Researcher: The target is a tail fiber assembly protein from the Enterobacter cloacae complex: MSDEYAIIRDGVVVNRIKYDGVSDYAVDDDATLEPCDESVLIGYFYKDGVFSSPPSVKISSEEMISLNSAEKEFRIEQAKAKIMVPQTKLLLGRDVSDAEKDYLNKWIDYIDKVQSLDVTESMVWPPIPE

The starting binder is a nanobody, numbered sequentially rather than by an antibody scheme: QVQLQESGGGLVQPGGSLRLSCAASGDLFNLKLMGWYRQSPGKQRELVATIFRPGITYHVYSVKGRFTISRENAKNAWYLQMNSLKPEDTGVYYCHAEFYDGSNSWGQGTQVTVSS

Co-folded model of the target and the binder:
Amino acid sequence: MSDEYAIIRDGVVVNRIKYDGVSDYAVDDDATLEPCDESVLIGYFYKDGVFSSPPSVKISSEEMISLNSAEKEFRIEQAKAKIMVPQTKLLLGRDVSDAEKDYLNKWIDYIDKVQSLDVTESMVWPPIPE
Amino acid sequence: QVQLQESGGGLVQPGGSLRLSCAASGDLFNLKLMGWYRQSPGKQRELVATIFRPGITYHVYSVKGRFTISRENAKNAWYLQMNSLKPEDTGVYYCHAEFYDGSNSWGQGTQVTVSS
């Protein structure tokens, strides 16, 4: 018995909710509610009782490694940009608040996680710090 | 929570050209790829072209050489240049984004009609 449901509009999953299947739950006139499991993501197709991910191009292992390498470099570059202003404050001798220290530590931890990833493996990218 | 908005569709004669645009809003940090899909009347939505974040592109055989996917990073915008249009290219064209967490976003679609 599933307690997760997909909200579907025009054959596409637009949201996921927890729902008991029996309580009243109102959806928009152009939407339906279908039971699902955690593998069903927002943006998936739904037709005739079947959820599916949108079809995508298949890529070679060599292409995958190239894409992962570029993504790793991108994420490290973006994280460095996030720390640049607080880092500059420290270099100039300005006070850095406890909130700025926490921000720096979270992004530095993120950089360490990303740097340790092996781009030749199938991997899950770390979530960005909040 | 990324929102996509297509534009540039319309009515065009065979052999003509159109340029579709897709504007993205929201957090694109986790973006893996953007794509264009189309849906012809009575058919399922099909992939037309894909561009990955580093700029690698793929086009399906039926449009290769005629359509070009591209991007403008400064504007968070993606494009589909469609040349040498044929009646069989008629359909609703959807902008699509796939993210590294596996989630997907779709635009609402823009109509392209290729007719004499």

Where do they meet?

Modeller: The binder's CDR2 lies against target V57 and I59 and a helix bearing L67, E71 and F74. CDR1 reaches target I128, while CDR3 and the framework cover a patch around target I42, G43 and F45. All structures and binding effects here are inferred by computation, not observed.

Researcher: The first step is F52K+G102A. Binder F52 rests on target V57, I59 and L67, while G102 in CDR3 grazes target L41 and Y44. Does the binder bind better with this pair?

Modeller: No, it is predicted to bind far worse, so the start remains our working design. No reliable pose emerges. A charge in that hydrophobic patch is a plausible cause, though G102A may contribute.

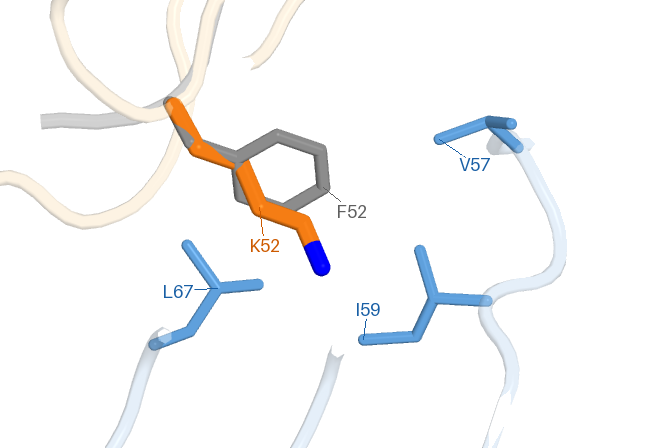
F52K laid onto the earlier pose, with the old side chain gray, the new one orange and target V57, I59 and L67 blue. Dashes in these pictures mark polar contacts in a single prediction; the text goes by what most predictions agree on, which may be fewer bonds.

Researcher: Binder R53 in CDR2 forms a salt bridge with target E71 and leans on F74, close to the like charge of target R75. R53Y: keep or toss?

Modeller: Toss; predicted binding worsens sharply, and the binder's placement becomes uncertain. Losing the salt bridge probably outweighs any relief from repulsion, and the rigid ring may fit poorly.

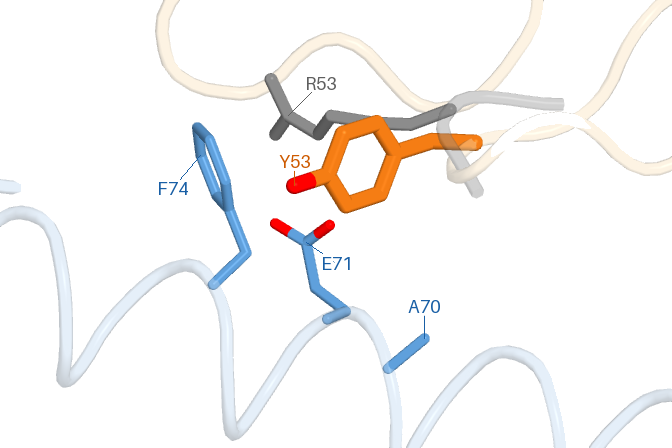
R53Y laid onto the earlier pose beside target A70, E71 and F74.

Researcher: Binder F29 in CDR1 touches target Q78 and I128, and I56 in CDR2 touches target L67. Should F29V+I56R be avoided?

Modeller: No, it boosts predicted binding, and both mutations enter the working design. V29 still meets target I128, while R56 keeps the L67 contact and adds a hydrogen bond to target S66. Elsewhere, binder Y100 gains a hydrogen bond to target E71 and binder N30 loses one to target R75. Arginine's long stem and polar tip may suit this partly hydrophobic, partly polar spot, but neither mutation can be credited alone.

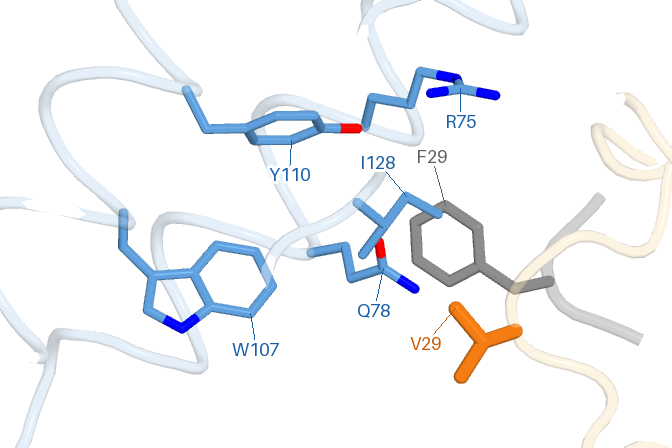
F29V with nearby target residues including R75, Q78 and I128.

Researcher: Binder F52 now contacts target V57 and L67, and N104 in CDR3 sits against target G43. True or false: with F52Y+N104Y, the binder no longer binds as well as the working design.

Modeller: True, modelled binding is much weaker, so both are dropped. Without a trustworthy pose the cause is unclear. Position 52 might bury an unpaired hydroxyl, or the ring at 104 might crowd the target backbone.

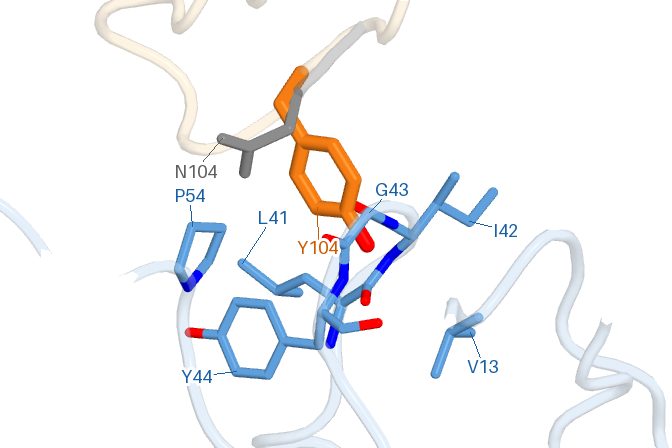
N104Y laid onto the earlier pose near target I42, G43, Y44 and P54.

Researcher: The binder's own P54, in CDR2, lies on target A70 and E71, while S103 in CDR3 has no stable contact. If we swap in P54V+S103T, does it hold on any differently?

Modeller: Yes, it is predicted to hold on better, and both carry forward. V54 touches the same residues, and T103 brushes target L41 and I42. These contacts hardly explain the gain, though replacing proline might let the loop settle more comfortably.

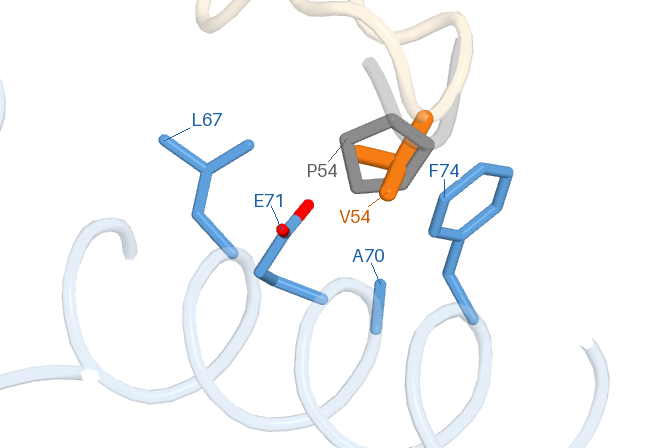
P54V beside target L67, A70, E71 and F74.

Researcher: Binder H96 in CDR3 only just reaches target P54. Is binding better with H96S?

Modeller: Yes, computed binding is better, and S96 joins the working design. Serine makes no lasting target contact, but target E63 gains a salt bridge from binder R56 and a hydrogen bond and packing from binder Y58. Binder N104 loses contact with target P54. The benefit looks indirect, perhaps because a smaller side chain lets the binder seat differently.

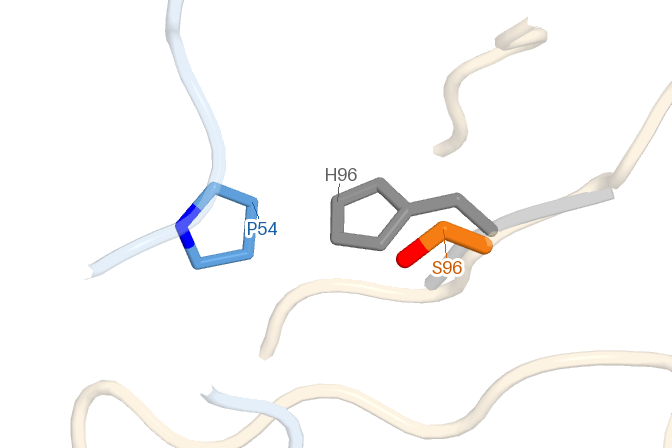
H96S near target P54.

Researcher: Binder R56 now engages target E63, S66 and L67. Its CDR2 neighbour Y58 lies across target V57, I59 and L67 as well as bonding to E63. R56H+Y58A: keep or toss?

Modeller: Toss; predicted binding worsens. H56 touches target S66 and L67 without arginine's polar bonds, and A58 reaches only target V57. Lost ring packing, lost polar bonds or both could be responsible.

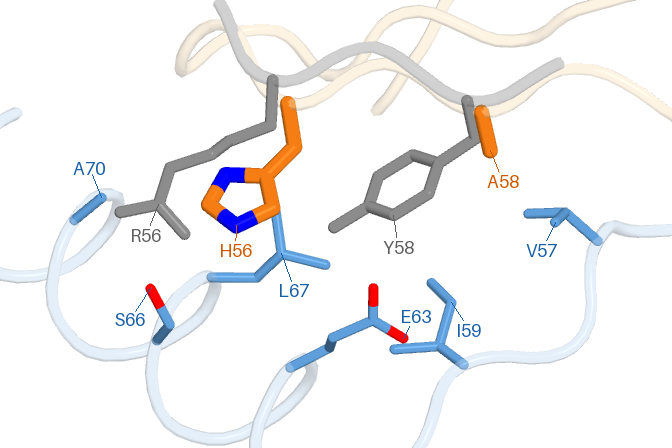
R56H+Y58A with target V57, I59, E63, S66 and L67.

Researcher: Binder F52 covers target V57, I59 and L67, and R53 pairs with target E71 while resting on F74. Should F52M+R53K be avoided?

Modeller: Yes, expected binding drops steeply, and no dependable pose remains. The pair preserves hydrophobicity and charge, so shape probably matters at one or both positions.

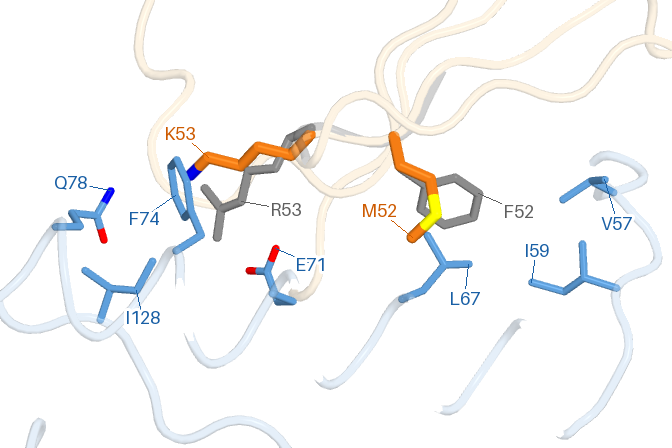
F52M+R53K laid onto the earlier pose near target V57, I59, L67, E71 and F74.

Researcher: Binder R56 has its salt bridge to target E63, hydrogen bond to S66 and contact with L67. True or false: R56K weakens binding.

Modeller: False; it is predicted to bind about as well, and the working design retains arginine. K56 keeps only the contact with target L67, suggesting that arginine's polar bonds add little, as often happens when water competes for them.

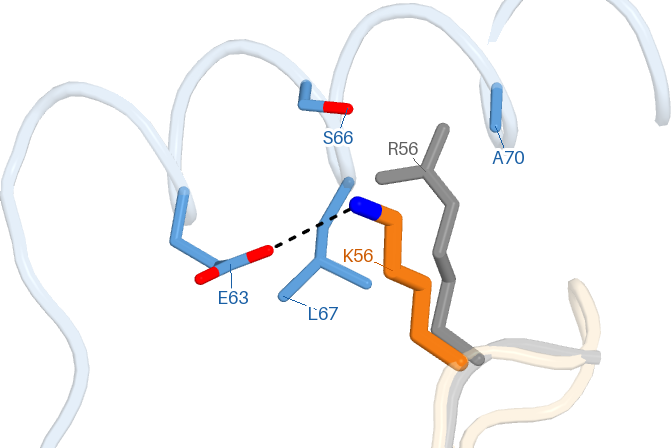
R56K beside target E63, S66, L67 and A70.

Researcher: Binder Y100 in CDR3 hydrogen-bonds to target E71 and nestles against both E71 and W125. Does swapping in Y100A change the binder's hold?

Modeller: Yes, it loses much of its predicted hold, so tyrosine stays. Alanine makes no persistent contact, while binder R53 comes off target F74 and binder Y58 comes off target L67. This single mutation suggests that tyrosine both grips the target and steadies CDR2 against it.

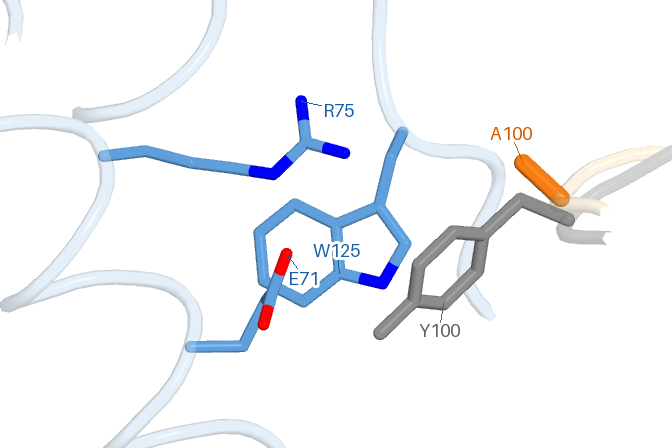
Y100A with target E71, R75 and W125.

Researcher: Binder Y58 spans target V57, I59, E63 and L67, with a hydrogen bond to E63. Does the binder bind better with Y58W?

Modeller: No, modelled binding is worse, and the mutation is dropped. Tryptophan touches only target V57, just as alanine does. The larger ring probably cannot lie where tyrosine lies, so fit seems to count for more than bulk.

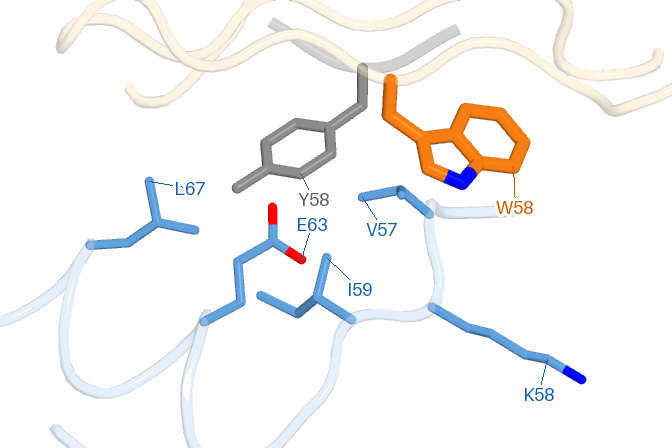
Y58W near target V57, I59, E63 and L67.

Researcher: Back to binder F52, on target V57, I59 and L67, and binder R53, on target E71 and F74. F52I+R53K: keep or toss?

Modeller: Toss; computed binding is far worse. K53 preserves the salt bridge and the F74 contact, but I52 misses target V57. Binder L47 also loses V57, and binder Y58 loses target I59. Poorer coverage of this hydrophobic patch is a reasonable explanation, although lysine's share is not isolated.

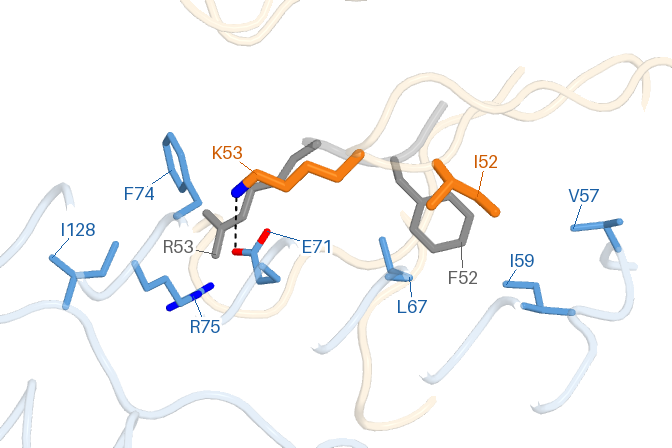
F52I+R53K with target V57, I59, L67, E71 and F74.

Researcher: Binder Y58 offers its hydroxyl to target E63 and its ring to that patch, while D101 in CDR3 skims target L41. Should Y58F+D101K be avoided?

Modeller: Not necessarily; it is predicted to be neutral, and the working design stands. F58 still meets target V57, E63 and L67, but the hydrogen bond goes, as does binder R56's salt bridge. K101 still skims L41. Unless the mutations offset each other, the ring at 58 seems more valuable than the polar bonds to E63.

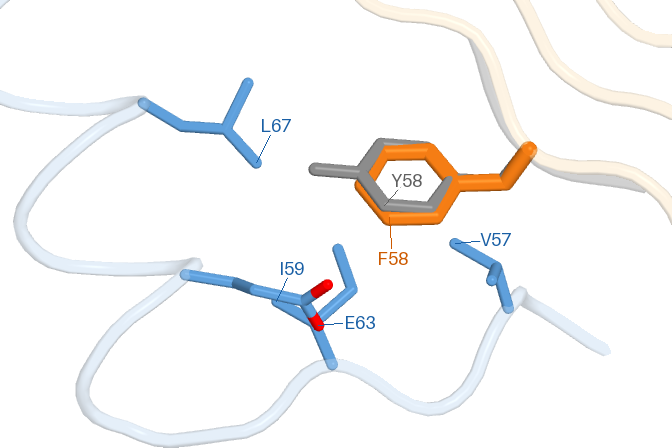
Y58F beside target V57, I59, E63 and L67.

Researcher: Take F52I+Y100Q, replacing the binder's ring on target V57, I59 and L67 and its ring on target E71 and W125. True or false: the binder no longer binds as well.

Modeller: True, it is expected to bind far less well, and neither mutation is kept. The pose shifts, I52 again misses target V57, and Q100 only grazes target N68 and W125. Binder R56 also lets go of target S66 and L67. Both missing rings plausibly contribute.

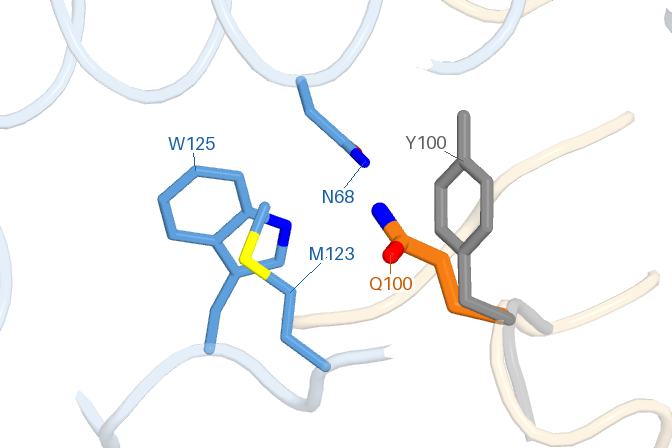
Y100Q near target N68, M123 and W125, with the old binder laid onto the new pose.

Researcher: Binder V29 touches target I128, and binder N104 rests on target G43 with a backbone-to-backbone hydrogen bond to I42. Does the V29I+N104I variant hold on any differently?

Modeller: Not really; predicted binding is much as before, so the working design is unchanged. Those contacts persist, and I104 also reaches target P54. A main-chain bond needs no particular side-chain group, which may explain the tolerance, provided the replacement fits.

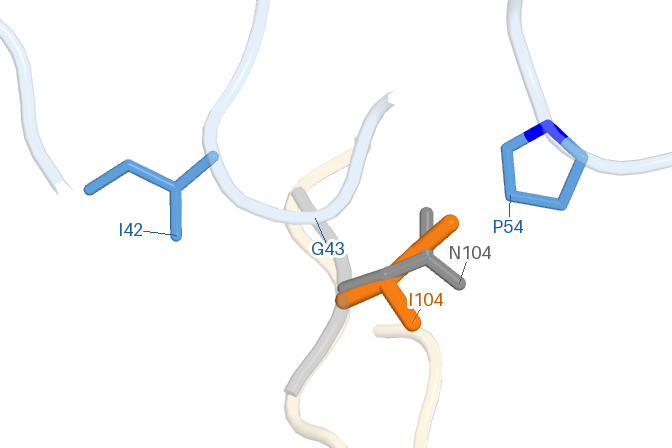
N104I with target I42, G43 and P54.

Researcher: With binder V29 on target I128 and binder V54 on target A70 and E71, does V29Y+V54K improve binding?

Modeller: No, computed binding is far worse, so both valines stay. There is no convincing pose to interpret. Lysine may be too long or too costly to bury against the helix, despite the nearby E71, but tyrosine could also be at fault.

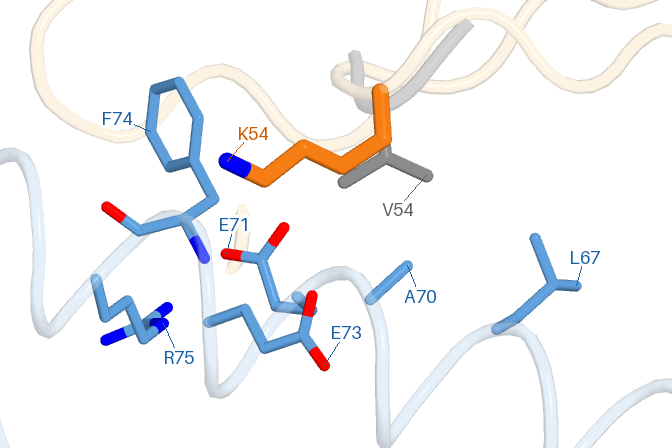
V54K laid onto the earlier pose near target L67, A70, E71 and F74.

Researcher: Binder D101 makes only glancing contact with target L41. D101S: keep or toss?

Modeller: Either. Predicted binding is essentially unaffected, and the working design keeps aspartate. Serine's contact with L41 is just as faint. Together with the lysine variant, this suggests that charge matters little here.

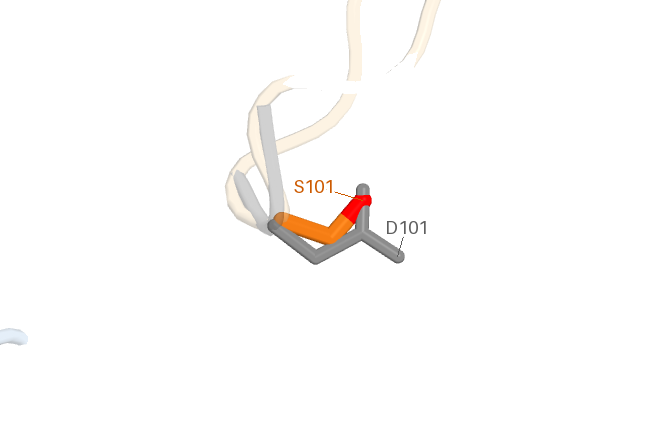
D101S, with no target residue close enough to be drawn.

Researcher: Which design is best overall?

Modeller: The one carrying F29V+P54V+I56R+H96S+S103T, which has a confidently modelled interface and is predicted to bind far better than the start: QVQLQESGGGLVQPGGSLRLSCAASGDLVNLKLMGWYRQSPGKQRELVATIFRVGRTYHVYSVKGRFTISRENAKNAWYLQMNSLKPEDTGVYYCSAEFYDGTNSWGQGTQVTVSS

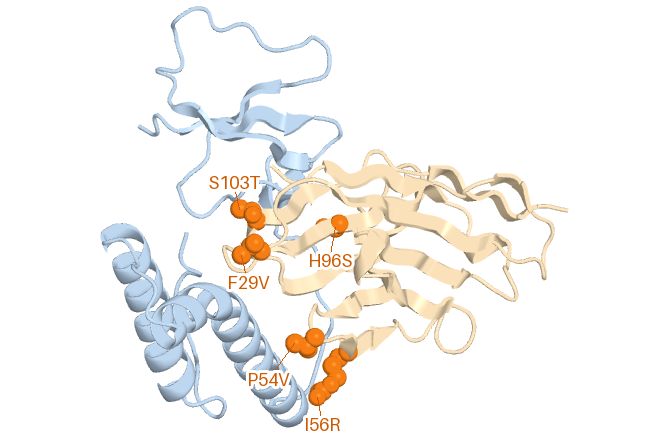
The whole final complex, with the target pale blue, the binder pale orange and side chains that differ from the start as orange spheres.

Researcher: What does this target want from a binder?

Modeller: The predictions favor binder R53 and Y100 around target E71, supported by packing against target F74 and W125; single mutations at either are very costly. They also favor six-membered rings over target V57, I59 and L67: phenylalanine at binder 52, and tyrosine or phenylalanine at 58. Every replacement of F52 fares far worse, though always alongside another mutation.

On the binder, the favored design has valine at 54, arginine at 56 with lysine doing about as well, and a small serine at 96. The backbone at 104 bonds to target I42, and framework Y37, R45 and W106 cover target G43, F45, P54 and P55, although those framework residues are untested. Binder 101 appears permissive, and 29 accepts valine or isoleucine.

The predictions argue against removing the ring at binder 100, enlarging the one at 58 or putting tyrosine at 53. On the weaker evidence of paired mutations, they also discourage lysine at 52 or 54. Preserving close hydrophobic fit and the E71 contacts appears to matter more than adding polar bonds to target E63 or S66.